Side-chain edits in a minibinder against Streptomyces chorismate mutase

The target was chorismate mutase from Streptomyces, with the sequence: MDALTEQATHRSLSRIEQLDHEIIELLLRRREMARELPAPSAPRATDPGFAEAVRAITGRYREHLGGGGELVARAVLVLCHPGQRP

The starting design was a minibinder of 92 residues: NKLLKKLQSYESPNQVILFLTTQKQFFENKIDDLKKHGQDSSKIEKALKSIIKLRKNFKKTKKLSKKQVDKVEKDFKELNKKYNLPLFDDVQ

This is the structural model for those sequences.
């Protein structure tokens, strides 16, 4: 790999690294927002409205990013699962 | 079998494993949520066991057992019926 190609590769990796930092920041923000949702009076596990929201999110990712996007959405939902409030 | 076709459509074994891993986590979260609300989680625990078996076998063999996939799909349909949820329209 010549010097010009190596330098261009290094620059591209740096830009990708910056994007990953931004993605991580957005995921942290998204998770915090999900954790701030009010605790429901009934379980989310059996709430049709919550199931529909999950389907809408995964469908939106699949629409823009394909089947891999659906898998990303599923991982995001696992990461951002609204836990029990303190 | 809609679940088998969906799993076969992924580009790599790692994508199948990711699907099964996220489904395992979804059910674990649902079980925790039901328990925190004092509700019975036994049907979801049954479905979780079938997901764990399918995931374990696929990780070892890289082959989808039709019997195990059919069991998972049956468990999903029973959950959808019990809770009136669209848990399995396109695997949701």
């Amino acid at each position: 790999m010549d010097a010009l190609t190596e330098q261009a590769t290094h620059r591209s990796l740096s830009r990708i690294e910056q994007l990953d930092h931004e993605i991580i920041e957005l995921l942290l923000r998204r998770r915090e927002m999900a954790r701030e949702l009010p605790a429901p009076s009934a379980p989310r596990a059996t709430d049709p409205g919550f199931a529909e929201a999950v389907r809408a999110i995964t469908g939106r990712y699949r629409e823009h990013l394909g089947g891999g996007g659906e898998l990303v959405a599923r991982a995001v939902l696992v990461l951002c699962h609204p836990g029990q409030r303190p | 079998n809609k679940l088998l076709k969906k799993l076969q459509s992924y580009e790599s074994p790692n994508q199948v494993i990711l699907f099964l891993t996220t489904q395992k986590q979804f059910f674990e979260n649902k079980i925790d949520d039901l328990k925190k609300h004092g509700q019975d989680s036994s049907k979801i625990e049954k479905a979780l066991k079938s997901i764990i078996k399918l995931r374990k076998n696929f990780k070892k063999t890289k082959k989808l057992s039709k019997k195990q996939v059919d069991k998972v799909e049956k468990d999903f349909k029973e959950l959808n019926k019990k809770y009136n949820l669209p848990l399995f329209d396109d695997v949701q």

All structures and outcomes described here were predicted by a model, and none was measured experimentally.

The first variant, K30D, was a better predicted binder than the starting design. In the binder's second helix, K30 had rested against target A45 and hydrogen-bonded to its backbone, whereas the shorter aspartate only grazed it. Binder D33 also released A45, and N29 lost its packing against target H81. In exchange, binder Y83 settled against A45, N84 formed a backbone-to-backbone hydrogen bond with it, and Y10 hydrogen-bonded to target E70. Removing the lysine may have let the binder's 83–84 loop segment approach the target. This variant became the parent.

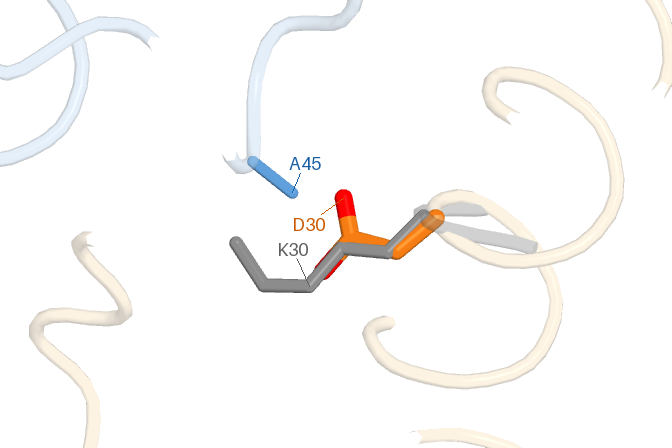
K30D beside target A45, with the old side chain in gray, the new one in orange and the target in blue. Here and below, any dashes link polar atoms that lie close in one sampled model; the discussion ignores those that don't recur across predictions.

D89E ranked about the same as the parent and was set aside. The aspartate, in a binder loop, had lain against target R55, while the longer glutamate found no lasting partner. That contact apparently contributed little.

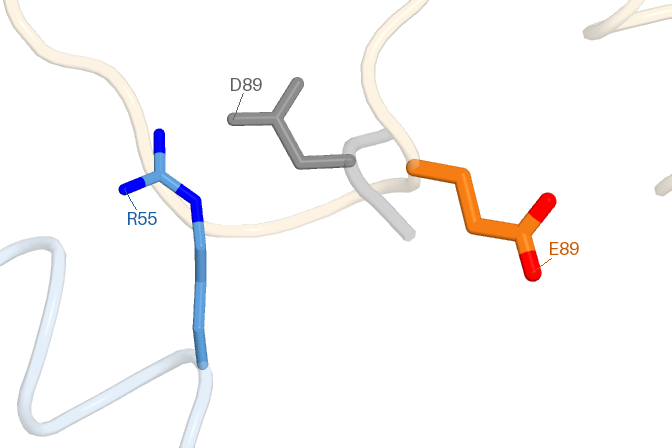
D89E with target R55.

With F26R, computed binding went down sharply. F26, in the second helix, had packed against target R74, L77 and V78. Arginine gave up this largely nonpolar contact and placed a positive charge near R74, which also lost its hydrogen bonds to binder F19 and T22. Lost packing and charge repulsion probably both contributed, and F26 was retained.

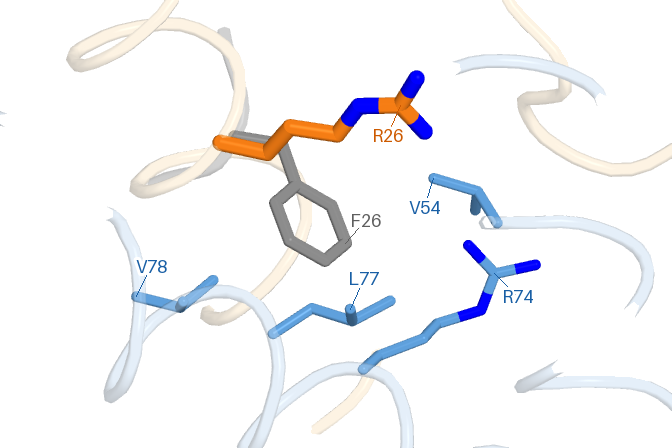
F26R with target V54, R74, L77 and V78.

D32K left computed binding essentially unchanged and was not kept. Neither side chain at this second-helix position held a contact with the target, which may explain why reversing the charge was tolerated.

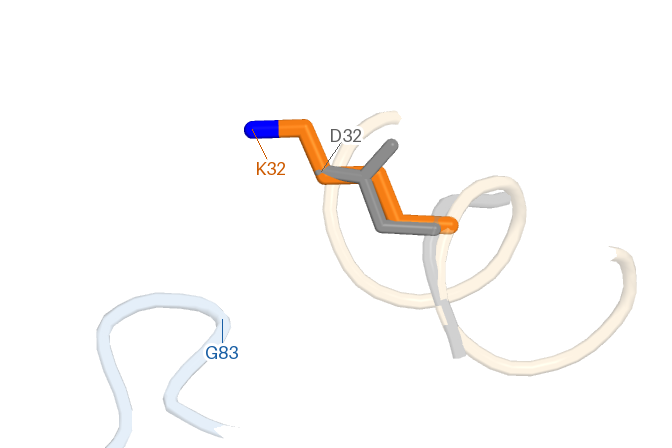
D32K with target G83.

N29F was predicted to stabilize the complex. The asparagine, in the second helix, had only brushed target R44, H81 and G83, but the phenylalanine packed against V78 and H81, plausibly extending the nonpolar patch around binder F26. Binder D33 also gained a salt bridge with target R44, and H37 a hydrogen bond to the backbone of target P40, although the bond between Y10 and target E70 disappeared. The K30D/N29F design became the parent.

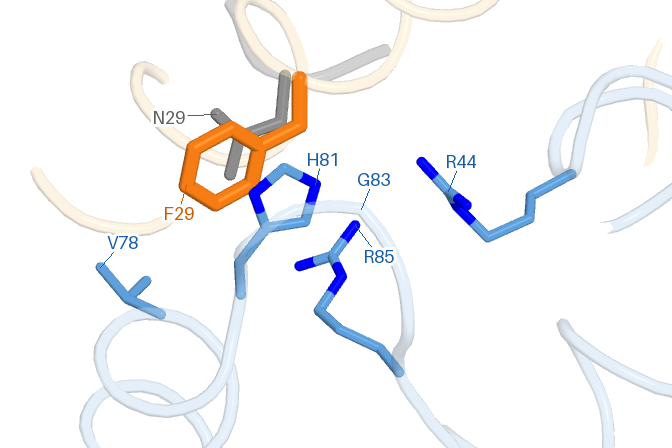
N29F among target R44, V78, H81, G83 and R85.

N57S made no appreciable difference to the ranking. Neither asparagine nor serine engaged the target from this site in the third helix. Binder Y10 regained its hydrogen bond to target E70 without evident benefit, and the parent stood.

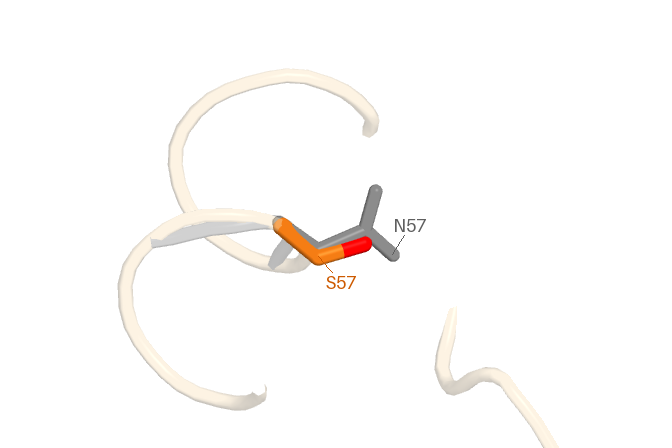
N57S, with no target residue near enough to be drawn.

The Q23Y variant was a far poorer predicted binder and was discarded. From the second helix, Q23 had hydrogen-bonded to target R74, whereas tyrosine merely leaned on it. The backbone hydrogen bond from binder F19 to R74 was lost too, and both T22 and F29 came away from target V78. New contacts with target R44 and A75 did not compensate, suggesting that the bulky ring disturbed the seating of the helix.

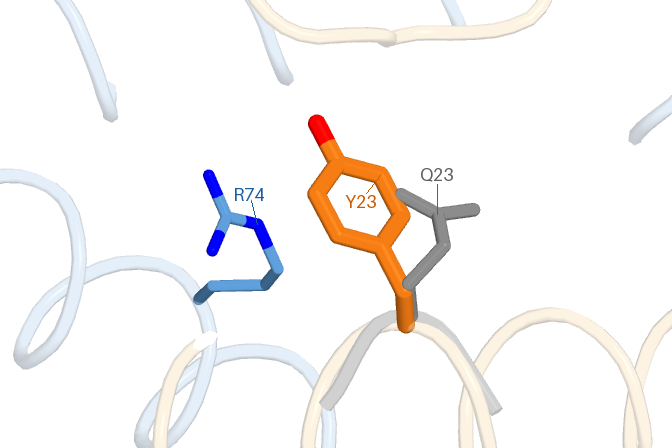
Q23Y with target R74.

V91L ranked level with the parent and was not adopted. This loop position near the binder's C terminus had no persistent target contact before or after, so the larger side chain presumably had nothing to pack against on the target.

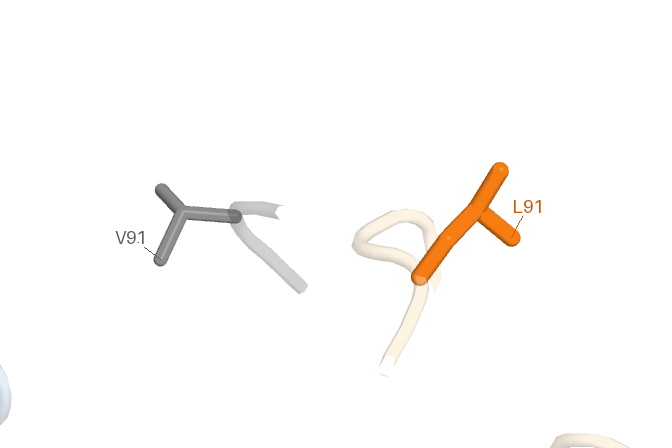
V91L, with the old binder laid onto the new pose and no target residue close enough to draw.

D89Y was predicted neither to stabilize nor to destabilize the complex. In this parent, loop residue D89 both touched target R55 and formed a salt bridge with it, and tyrosine preserved neither interaction. As with D89E, the link to R55 appeared dispensable, but the aspartate stayed.

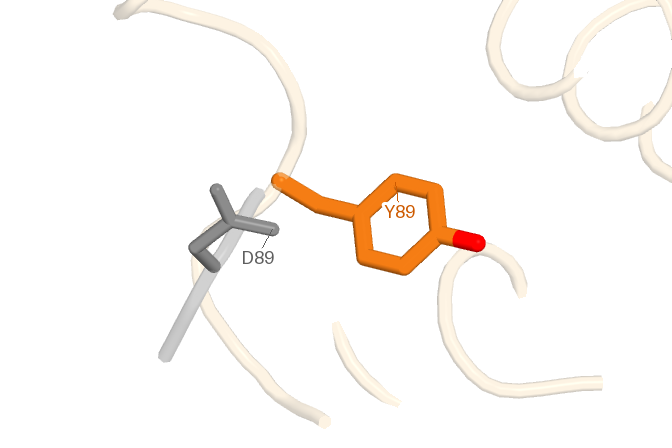
D89Y, with the old binder superimposed on the new pose and no target residue within drawing range.

Computed binding held steady with I44L, which was not carried forward. The isoleucine, in the third helix, had made only glancing contact with target A45, and leucine made none that lasted. The salt bridge between binder D33 and target R44 also vanished, at no apparent cost.

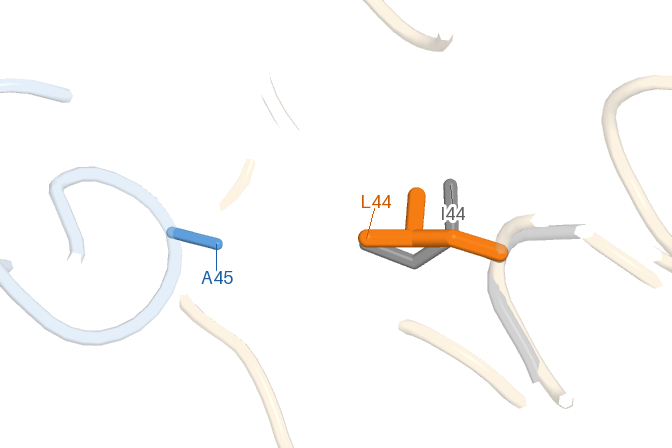
I44L with target A45.

Q23N ranked worse than the parent. Asparagine still hydrogen-bonded to target R74, but binder F26 lost its packing on that arginine. Binder F29 moved from target H81 to R44 and P82, and D30 replaced D33 as the salt-bridge partner of R44. The shorter amide may have kept its bond at the expense of neighboring packing. Taken with Q23Y, this suggested that both the reach and the polarity of glutamine mattered, and Q23 remained.

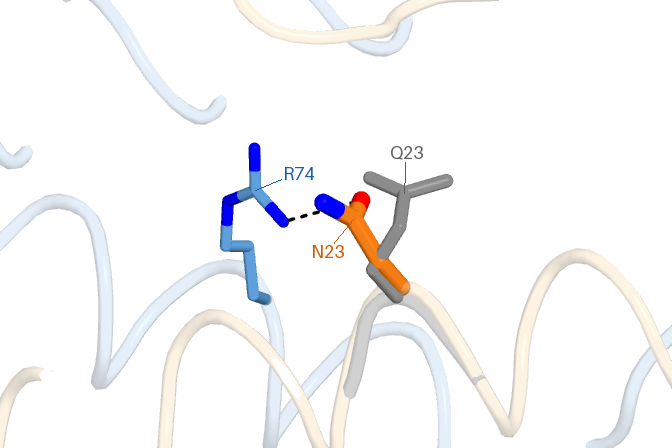
Q23N with target R74.

P86L was predicted to destabilize the complex and was dropped. The loop proline had sat against target A51 and V54, while leucine reached only V54. Proline's compact ring probably fitted this helical surface more closely, and its restricted backbone may also have steadied the loop.

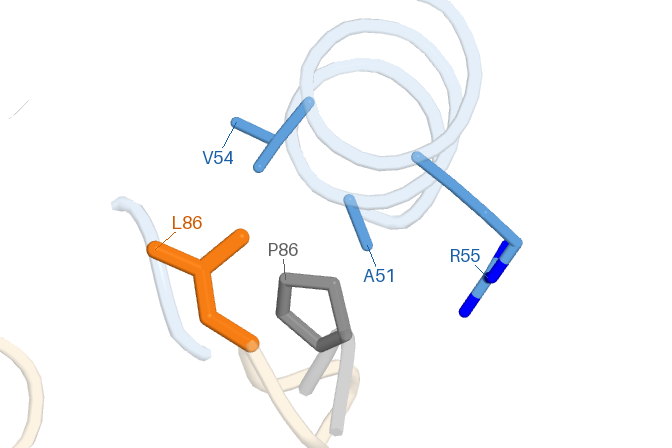
P86L with target A51, V54 and R55.

The K6N variant was a comparable predicted binder to the parent, which it did not replace. K6, in the first helix, had formed a salt bridge with target E70, and asparagine had no regular partner. Ion pairs exposed to water often add little, which may have been the case here.

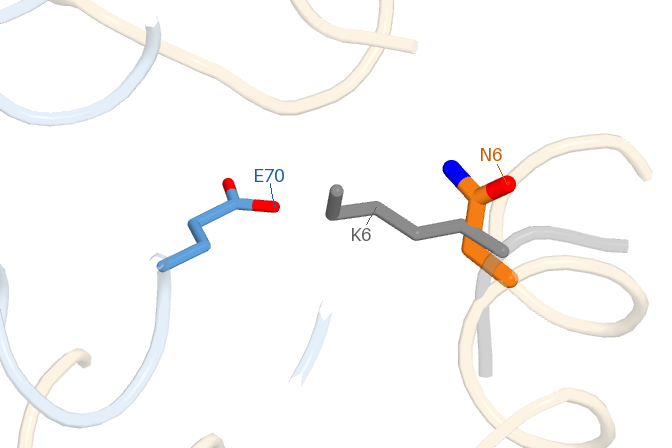
K6N with target E70.

With N84G, computed binding went down. Loop residue N84 had packed against target P48 and shared a backbone hydrogen bond with target A45. Both were lost, and binder P86 shifted from target V54 to R55. Glycine can in principle make the same backbone bond, so its loss pointed to a looser or rearranged loop. The parent kept N84.

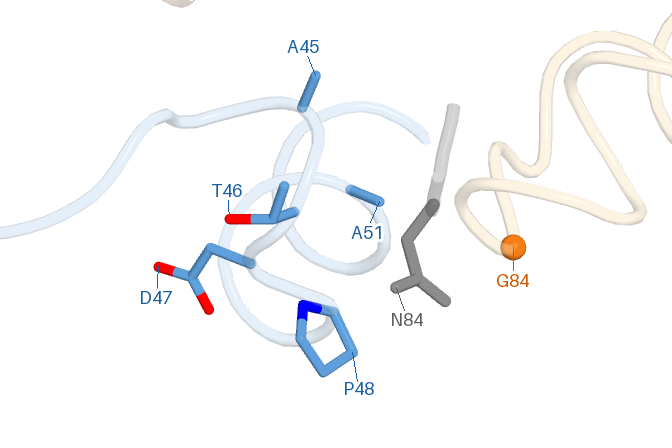
N84G with target A45, T46, D47, P48 and A51.

Q39F ranked far worse and was rejected. In the loop after the second helix, glutamine and phenylalanine both lay against target P43. Binder D33 lost its salt bridge with target R44, but the same loss had been harmless with I44L. The contacts therefore did not explain so large a decline.

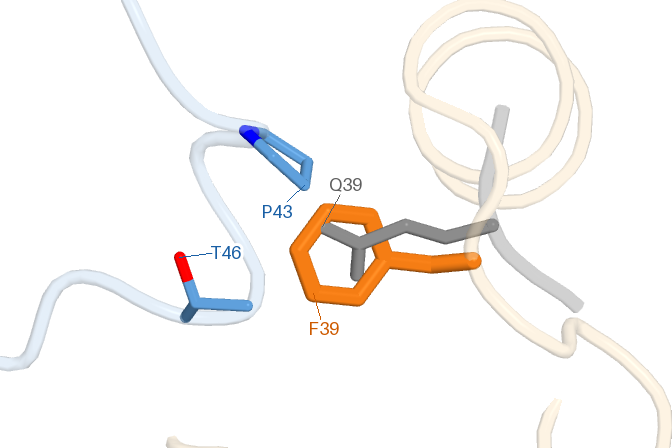
Q39F with target P43 and T46.

H37L left the ranking much as it was, and the parent was retained. From the second helix, H37 had hydrogen-bonded to the backbone of target P40 and packed against A42 and P43. Leucine lost the bond but kept the packing and extended it to target S41. Added packing, including that of binder D33 on target R44 and P86 on target R55, may have offset the loss.

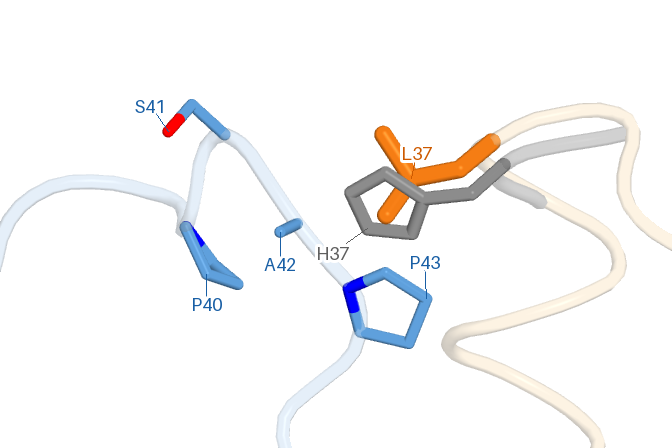
H37L with target P40, S41, A42 and P43.

The best design overall was K30D/N29F, which ranked far better than the start and had a confidently predicted interface. Its sequence was: NKLLKKLQSYESPNQVILFLTTQKQFFEFDIDDLKKHGQDSSKIEKALKSIIKLRKNFKKTKKLSKKQVDKVEKDFKELNKKYNLPLFDDVQ

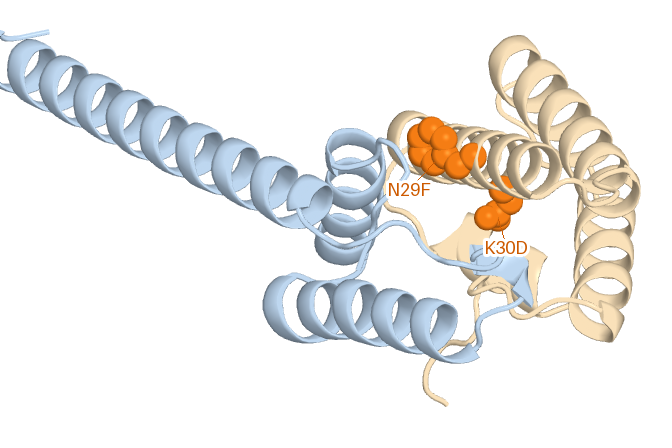
The final complex, with the target in pale blue, the binder in pale orange and the side chains that differ from the start as orange spheres.

The predictions favored a binder whose second helix fitted closely over target L71, R74, L77, V78 and H81. This meant phenylalanine at binder positions 26 and 29 for nonpolar packing, and glutamine at 23 to hydrogen-bond with R74. Binder Y10, Q15, L18, F19, T22 and Q25 also lined this surface but were never varied. Along target A45 to V54, the predictions preferred asparagine at binder position 84 and proline at 86, with aspartate rather than lysine at 30, seemingly to make room for that loop. Against target P43, glutamine was preferred at binder position 39, while either histidine or leucine served at 37.

The changes to avoid, on the same computed evidence, were a positive charge at binder position 26 beside target R74, a bulkier or shorter residue at 23, phenylalanine at 39, glycine at 84 and leucine at 86. The salt bridges from binder K6, D33 and D89 each appeared expendable, and edits at positions with little or no target contact left predicted binding about where it had been.